The starting design was a 125-residue nanobody that lay against the strands of a bacterial cupin domain-containing protein. All structures and effects described here come from structure prediction, and real binding may differ.

Target sequence: MTFEPCSRSDWHTHPLGQTLIVTSGCGLHQRWGGAIEEIRLGDVVTVGPDEKHWHGAAPTTAMTHIAIQEALDGRAVDWLEKVSDEQYEGERAAASADDE

Starting nanobody: QVQLQESGGGLVQAGGSLRLSCAASGRTEGLVFRGWFRKAPGKEREFVAAIIWELDLIYYADSVKGRFAFSRDNAKNTVYLQMNSLKPEDTAVYYCVAIIDEDEEDGGSEEYQYWGQGTQVTVSS

The two are predicted to dock like this:
Amino acid sequence: MTFEPCSRSDWHTHPLGQTLIVTSGCGLHQRWGGAIEEIRLGDVVTVGPDEKHWHGAAPTTAMTHIAIQEALDGRAVDWLEKVSDEQYEGERAAASADDE
Amino acid sequence: QVQLQESGGGLVQAGGSLRLSCAASGRTEGLVFRGWFRKAPGKEREFVAAIIWELDLIYYADSVKGRFAFSRDNAKNTVYLQMNSLKPEDTAVYYCVAIIDEDEEDGGSEEYQYWGQGTQVTVSS
């Protein structure tokens, strides 16, 4: 899956969680209520069951990832609302921010 | 259209080793990903190790780094997981997974995710 710069998923959940493996570029990931985190080549992101989140590409760089999720009773994802421009541009865990 | 066959599981004492194999058959053109997940009773399925096929990039979960080694044999269309220094917490059913990019008749492409049936690994203390 490749996201073009600025492009992103809707907010969503996975009933059995999701594993994201970043293979190219620079992506963004946000758990509901958390700061936006950068994700890059070599990163593996694990999202727990029913944990609301989104992911996409950074503003200037496309991002490619593999997504692995299992279906529960035929559903692998529950799509929620769109990620607004304000949310996409929200608080980031900047490169100078600590890892906490 | 793709079938995955795991083998190599079994019972082993802590500190021991096992080597898992996952052979793929069927239509494997468009392969983009091969990997291993595991499921222990009462826990969520957990990522273990994987390779991005054309880039030959290998990823490991932190819990197995330095103990497990992923490898591939292109001629046999098989991937391996060498599991060393096994611990009781490694006890799980291990599943292999493959992702294949398939061209649709409408000119698009879709990523299809295939899973094996699983192989039991039991590590006794």

Numbering runs sequentially along each chain, without an antibody scheme. Binder residues F33, F37, F47, I52, Y59 and W115 covered a largely nonpolar surface formed by target T19, I21, T23, V44, I66 and I68. Binder Y59, E111 and Q113 hydrogen bonded to the target backbone, while E44 rested on target P49 and R45 formed a salt bridge with target E70. Each trial mutated the baseline, the best design so far.

The first trial changed L to T at position 57 and Y to G at position 59, and the predicted grip loosened. In CDR2, Y59 had covered target I21, G42 and V44 and bonded to the backbone of V22, whereas L57 only grazed target L41. The mutant could not be placed reliably, plausibly because glycine left that patch uncovered.

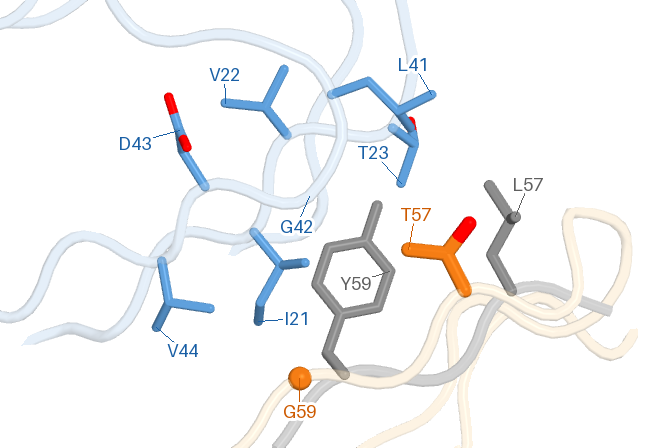
Y to G at position 59 and L to T at position 57 near target I21, G42 and V44, with old side chains gray, new ones orange and target residues blue. In every panel, a dashed line is a polar contact in that particular model; some don't hold up in repeat predictions, and the text doesn't count them.

Changing I to V at both positions 52 and 99 boosted predicted binding. V52 kept the contact with target T23 and added I66, while V99 in CDR3 stayed at the fringe of target I66 and I68. Smaller branched side chains may have allowed closer seating, and both entered the baseline.

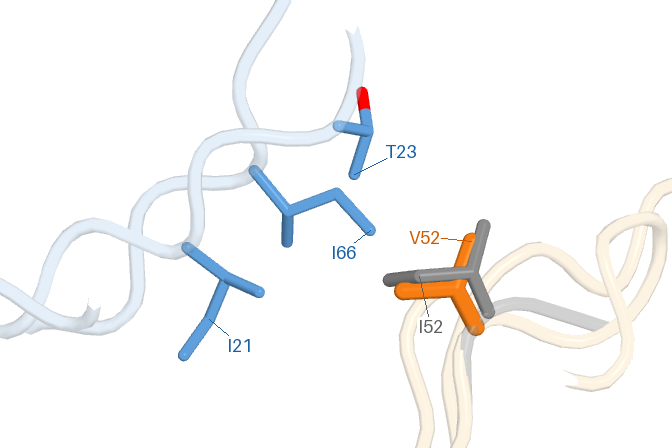
I to V at position 52, beside target T23 and I66.

After F to Y at position 33, L to W at position 57 and Q to I at position 113, modelled binding deteriorated sharply. F33 in CDR1 had rested on target I21, I66 and I68, and Q113 had bonded to the backbone of target Q69. No dependable complex emerged, leaving the cause unresolved.

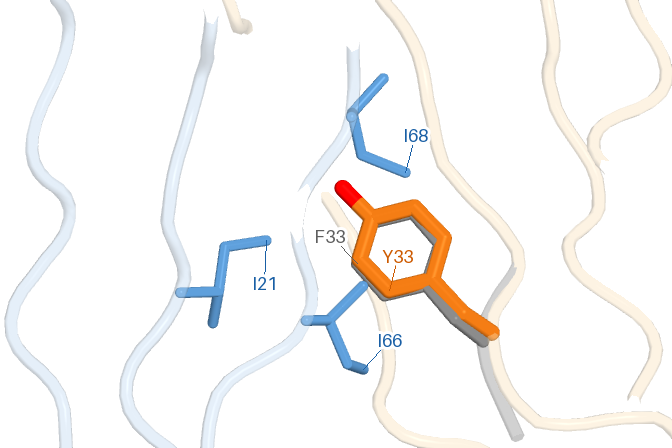
F to Y at position 33, beside target I21, I66 and I68.

Given F to Y at position 33 and Y to A at position 59, the model expected diminished binding. Y33 retained the phenylalanine's partners, but A59 only brushed target G42 and V44, and the bond to V22 disappeared. Binder F47 also lost target I21, suggesting that the aromatic residues at positions 47 and 59 supported one another.

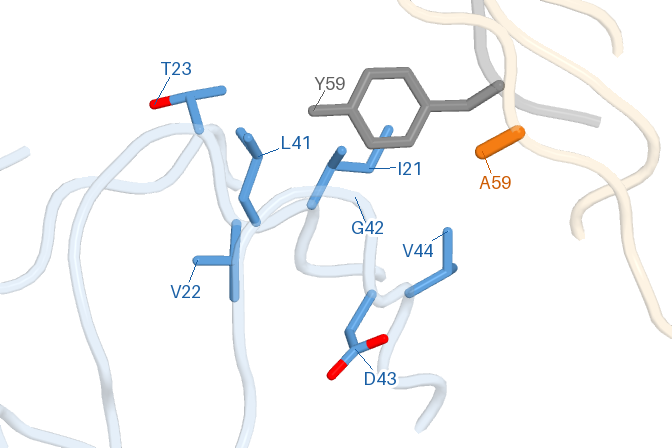
Y to A at position 59, near target I21, V22, G42 and V44.

Tested computationally, V to I at position 32 with Q to N at position 113 looked like an upgrade. The larger I32 turned a glancing contact with target I66 into proper packing. N113 gave up target I68 but bonded to the backbone of A67 as well as Q69, as might suit a short amide beside a strand. Both were retained, although binder F47 lost target T19.

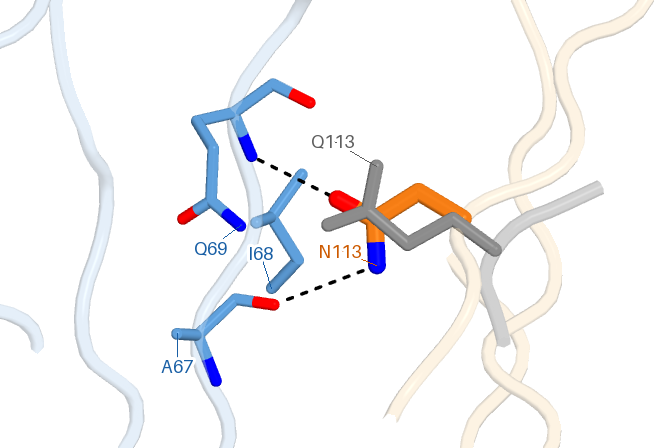
Q to N at position 113, alongside target A67, I68 and Q69.

The next trial combined I to V at position 32, Y to N at position 59 and V to I at position 97, and the predicted grip loosened greatly. V32 still met target I66, and binder I97 and V99 now pressed against target I68. However, N59 bonded to the backbone of target G42 in place of V22, and both it and F47 lost target I21, perhaps outweighing those gains.

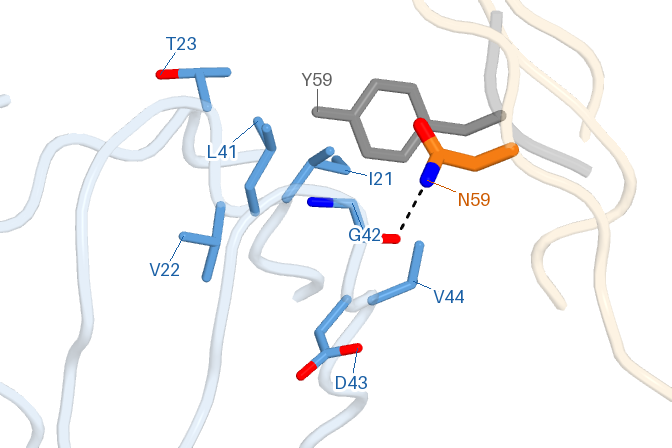
Y to N at position 59, near target I21, G42 and V44.

Together, V to F at position 97 and N to V at position 113 greatly reduced predicted binding, and no reliable arrangement was found. V97 had lain just beside target I68, where a ring may not fit, and valine lacks the amide that may have helped N113 engage the target backbone.

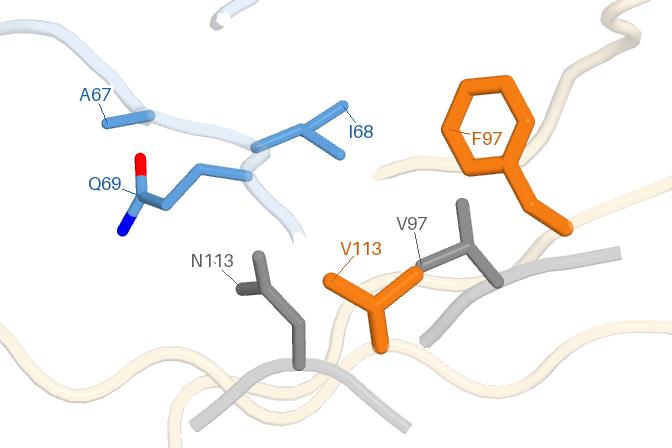
N to V at position 113 and V to F at position 97, near target A67, I68 and Q69.

Following L to F at position 55 and E to D at position 111, computed binding deteriorated. L55 had skimmed target T23, whereas F55 found no lasting partner. The shorter D111 bonded to the backbone of target A67 instead of M1, possibly a poorer anchor.

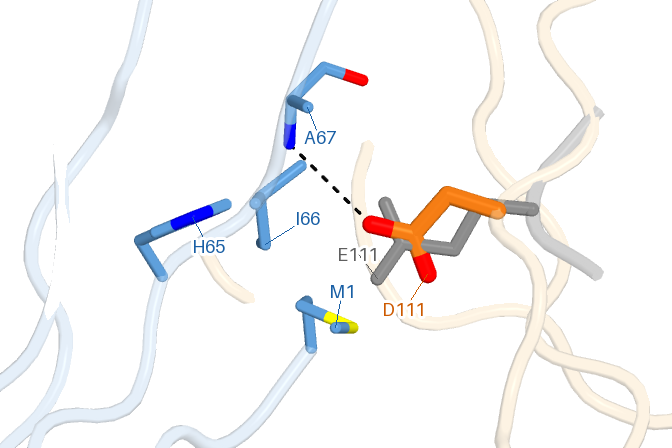
E to D at position 111, near target M1 and A67.

With L to F at position 57, Y to E at position 59 and N to L at position 113, the model expected much weaker binding and settled on no clear pose. A charge would probably be unwelcome on the nonpolar patch around target I21, and leucine offers no polar group to the target backbone.

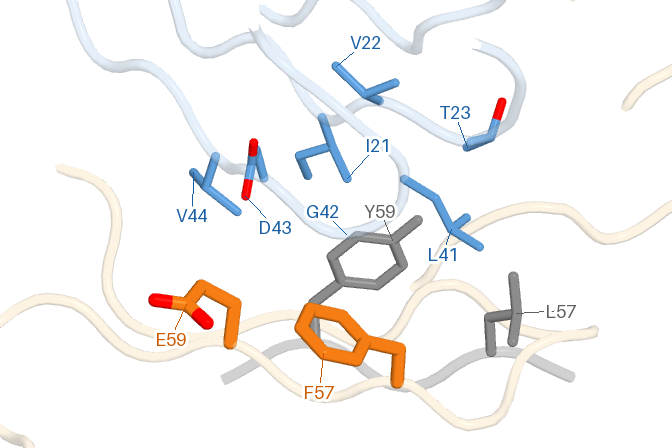
Y to E at position 59 and L to F at position 57, near target I21, L41 and V44.

In silico, V to P at position 52, L to H at position 57 and N to D at position 113 looked like a major downgrade. P52 kept the valine's partners, and H57 grazed target G42 instead of L41. Binder F47 regained target T19, but I32 lost target I66. D113 bonded only to target Q69, perhaps because a carboxylate cannot donate a hydrogen bond as an amide can.

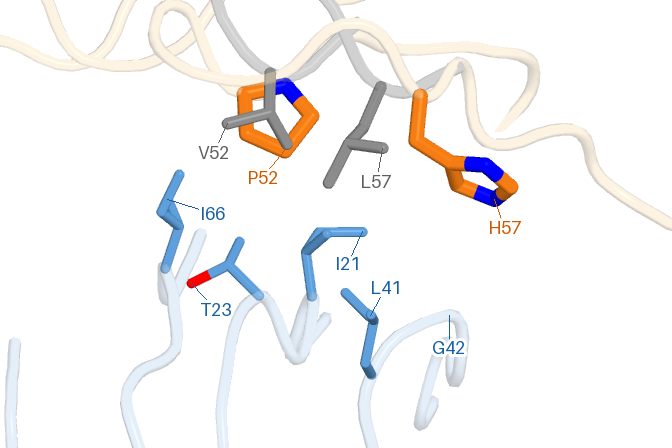
V to P at position 52 and L to H at position 57, near target T23, G42 and I66.

The binder was next altered by Y to W at position 59 and E to M at position 111, which loosened its modelled grip considerably. W59 covered target I21, L41 and G42 but lost V44 and the bond to V22. M111 lay against target M1 without bonding, and binder V52 lost target I66. Nonpolar bulk apparently could not replace the hydrogen bonds.

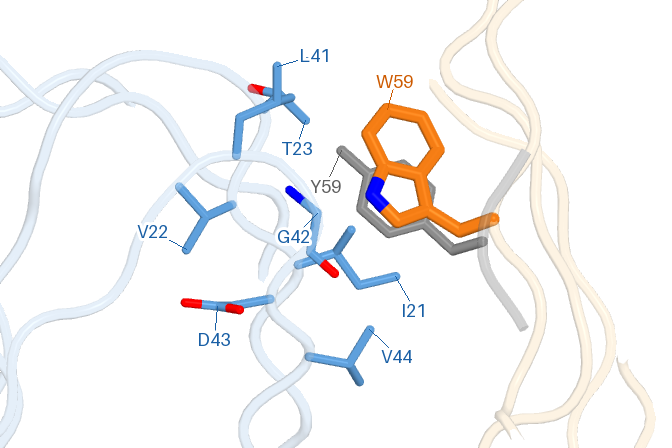
Y to W at position 59, near target I21, V22, L41 and G42.

Changing F to W at position 33 and V to T at position 52 markedly reduced predicted binding. W33 reached the same target residues, but the more polar T52 lost target I66. Binder F47 lost target I21, possibly displaced by the larger ring, although E111 gained packing against target M1.

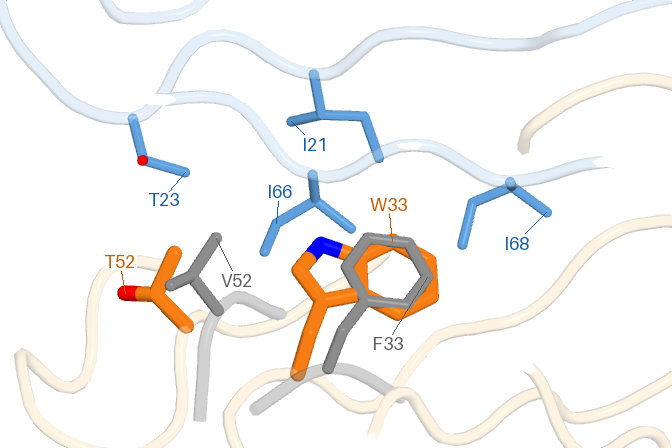
F to W at position 33 and V to T at position 52, near target I21, T23, I66 and I68.

After L to R at position 57 and E to D at position 111, predicted binding declined. R57 stayed peripheral to target L41 and G42, and binder L55 settled onto target T23. D111 again lacked the backbone bond to target M1, suggesting that glutamate's reach mattered.

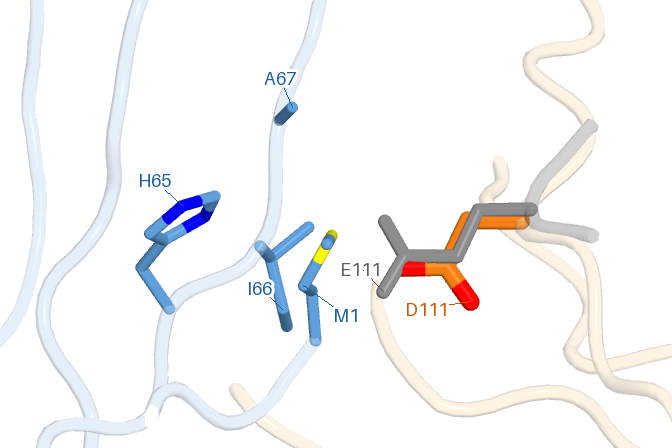
E to D at position 111, near target M1.

Given L to A at position 57 and Y to G at position 59, the model expected severely diminished binding. Neither small residue stayed in touch with the target, and binder F47 again lost target I21, consistent with the tyrosine ring holding this region together.

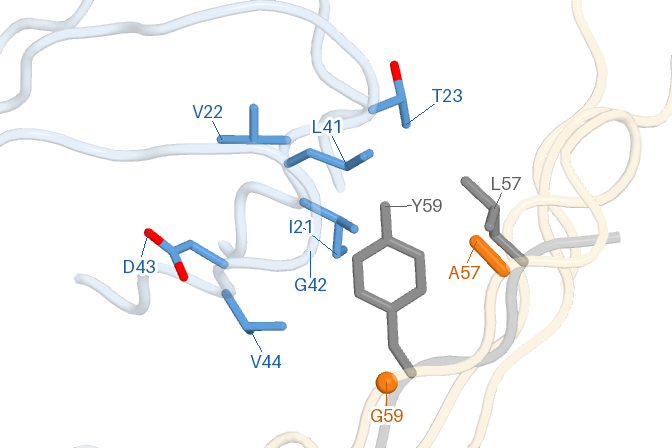
Y to G at position 59 and L to A at position 57, near target I21, L41, G42 and V44.

Evaluated by prediction, F to W at position 33, V to L at position 52 and E to L at position 111 looked like a steep downgrade, with no trustworthy pose. The enlarged residues at positions 33 and 52 may have crowded target I66, which both predecessors had contacted, while leucine removed the acid near target M1.

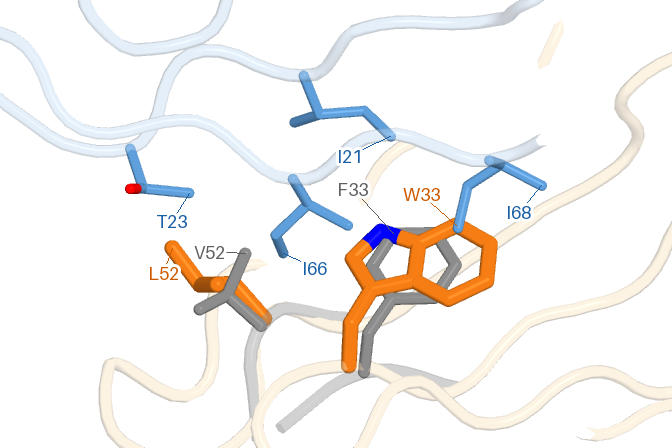
F to W at position 33 and V to L at position 52, near target I21, T23 and I66.

Mutating L to I at position 31, F to L at position 33 and Y to I at position 112 tightened the predicted grip. L33 covered target I21, I66 and I68 with less bulk, and binder F47 regained target T19, suggesting a closer fit. Positions 31 and 112 had no persistent target contact before or after, though indirect contributions remained possible. All three were kept.

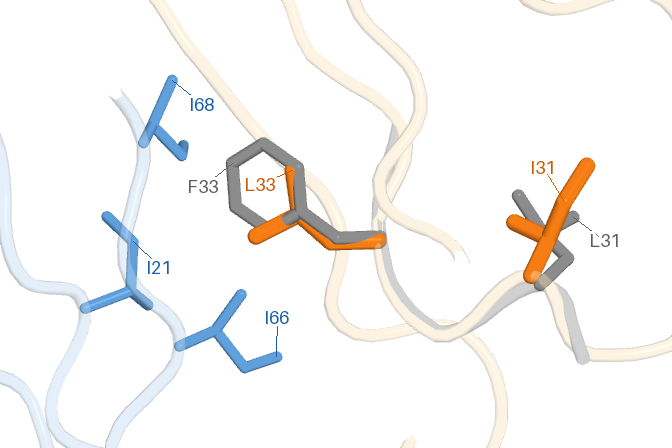
F to L at position 33 and L to I at position 31, with target I21, I66 and I68.

This was the best design overall, carrying I31, I32, L33, V52, V99, I112 and N113. Its predicted binding far exceeded that of the start, although confidence in the interface was moderate.

Final nanobody: QVQLQESGGGLVQAGGSLRLSCAASGRTEGIILRGWFRKAPGKEREFVAAIVWELDLIYYADSVKGRFAFSRDNAKNTVYLQMNSLKPEDTAVYYCVAVIDEDEEDGGSEEINYWGQGTQVTVSS

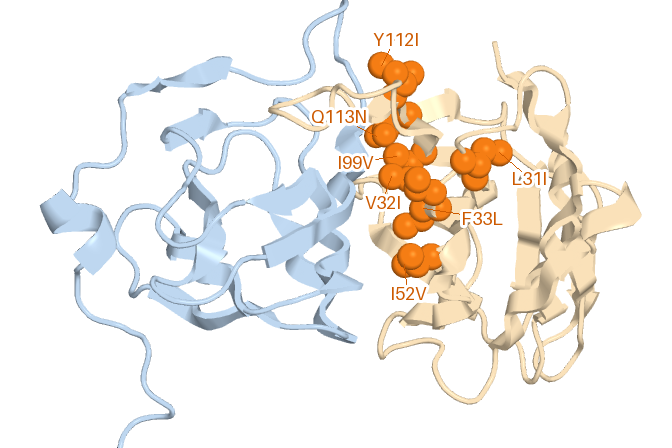
The final complex, with the target pale blue, the binder pale orange and side chains differing from the start as orange spheres.

Because mutations always came in combination, individual preferences remained inferences. The predictions favored compact nonpolar binder residues around target I66, namely I32, L33, V52 and V99, with F37, F47 and W115 covering the surface from target V44 to I68. They favored tyrosine at position 59, spanning target I21 and V44 while bonding to V22. Along the target backbone they favored E111 against M1 and A67 and N113 against A67 and Q69, with the salt bridge from binder R45 to target E70 retained. They disfavored designs that replaced Y59 or L57, enlarged positions 33 or 97, shortened E111, or put nonpolar side chains at positions 111 or 113.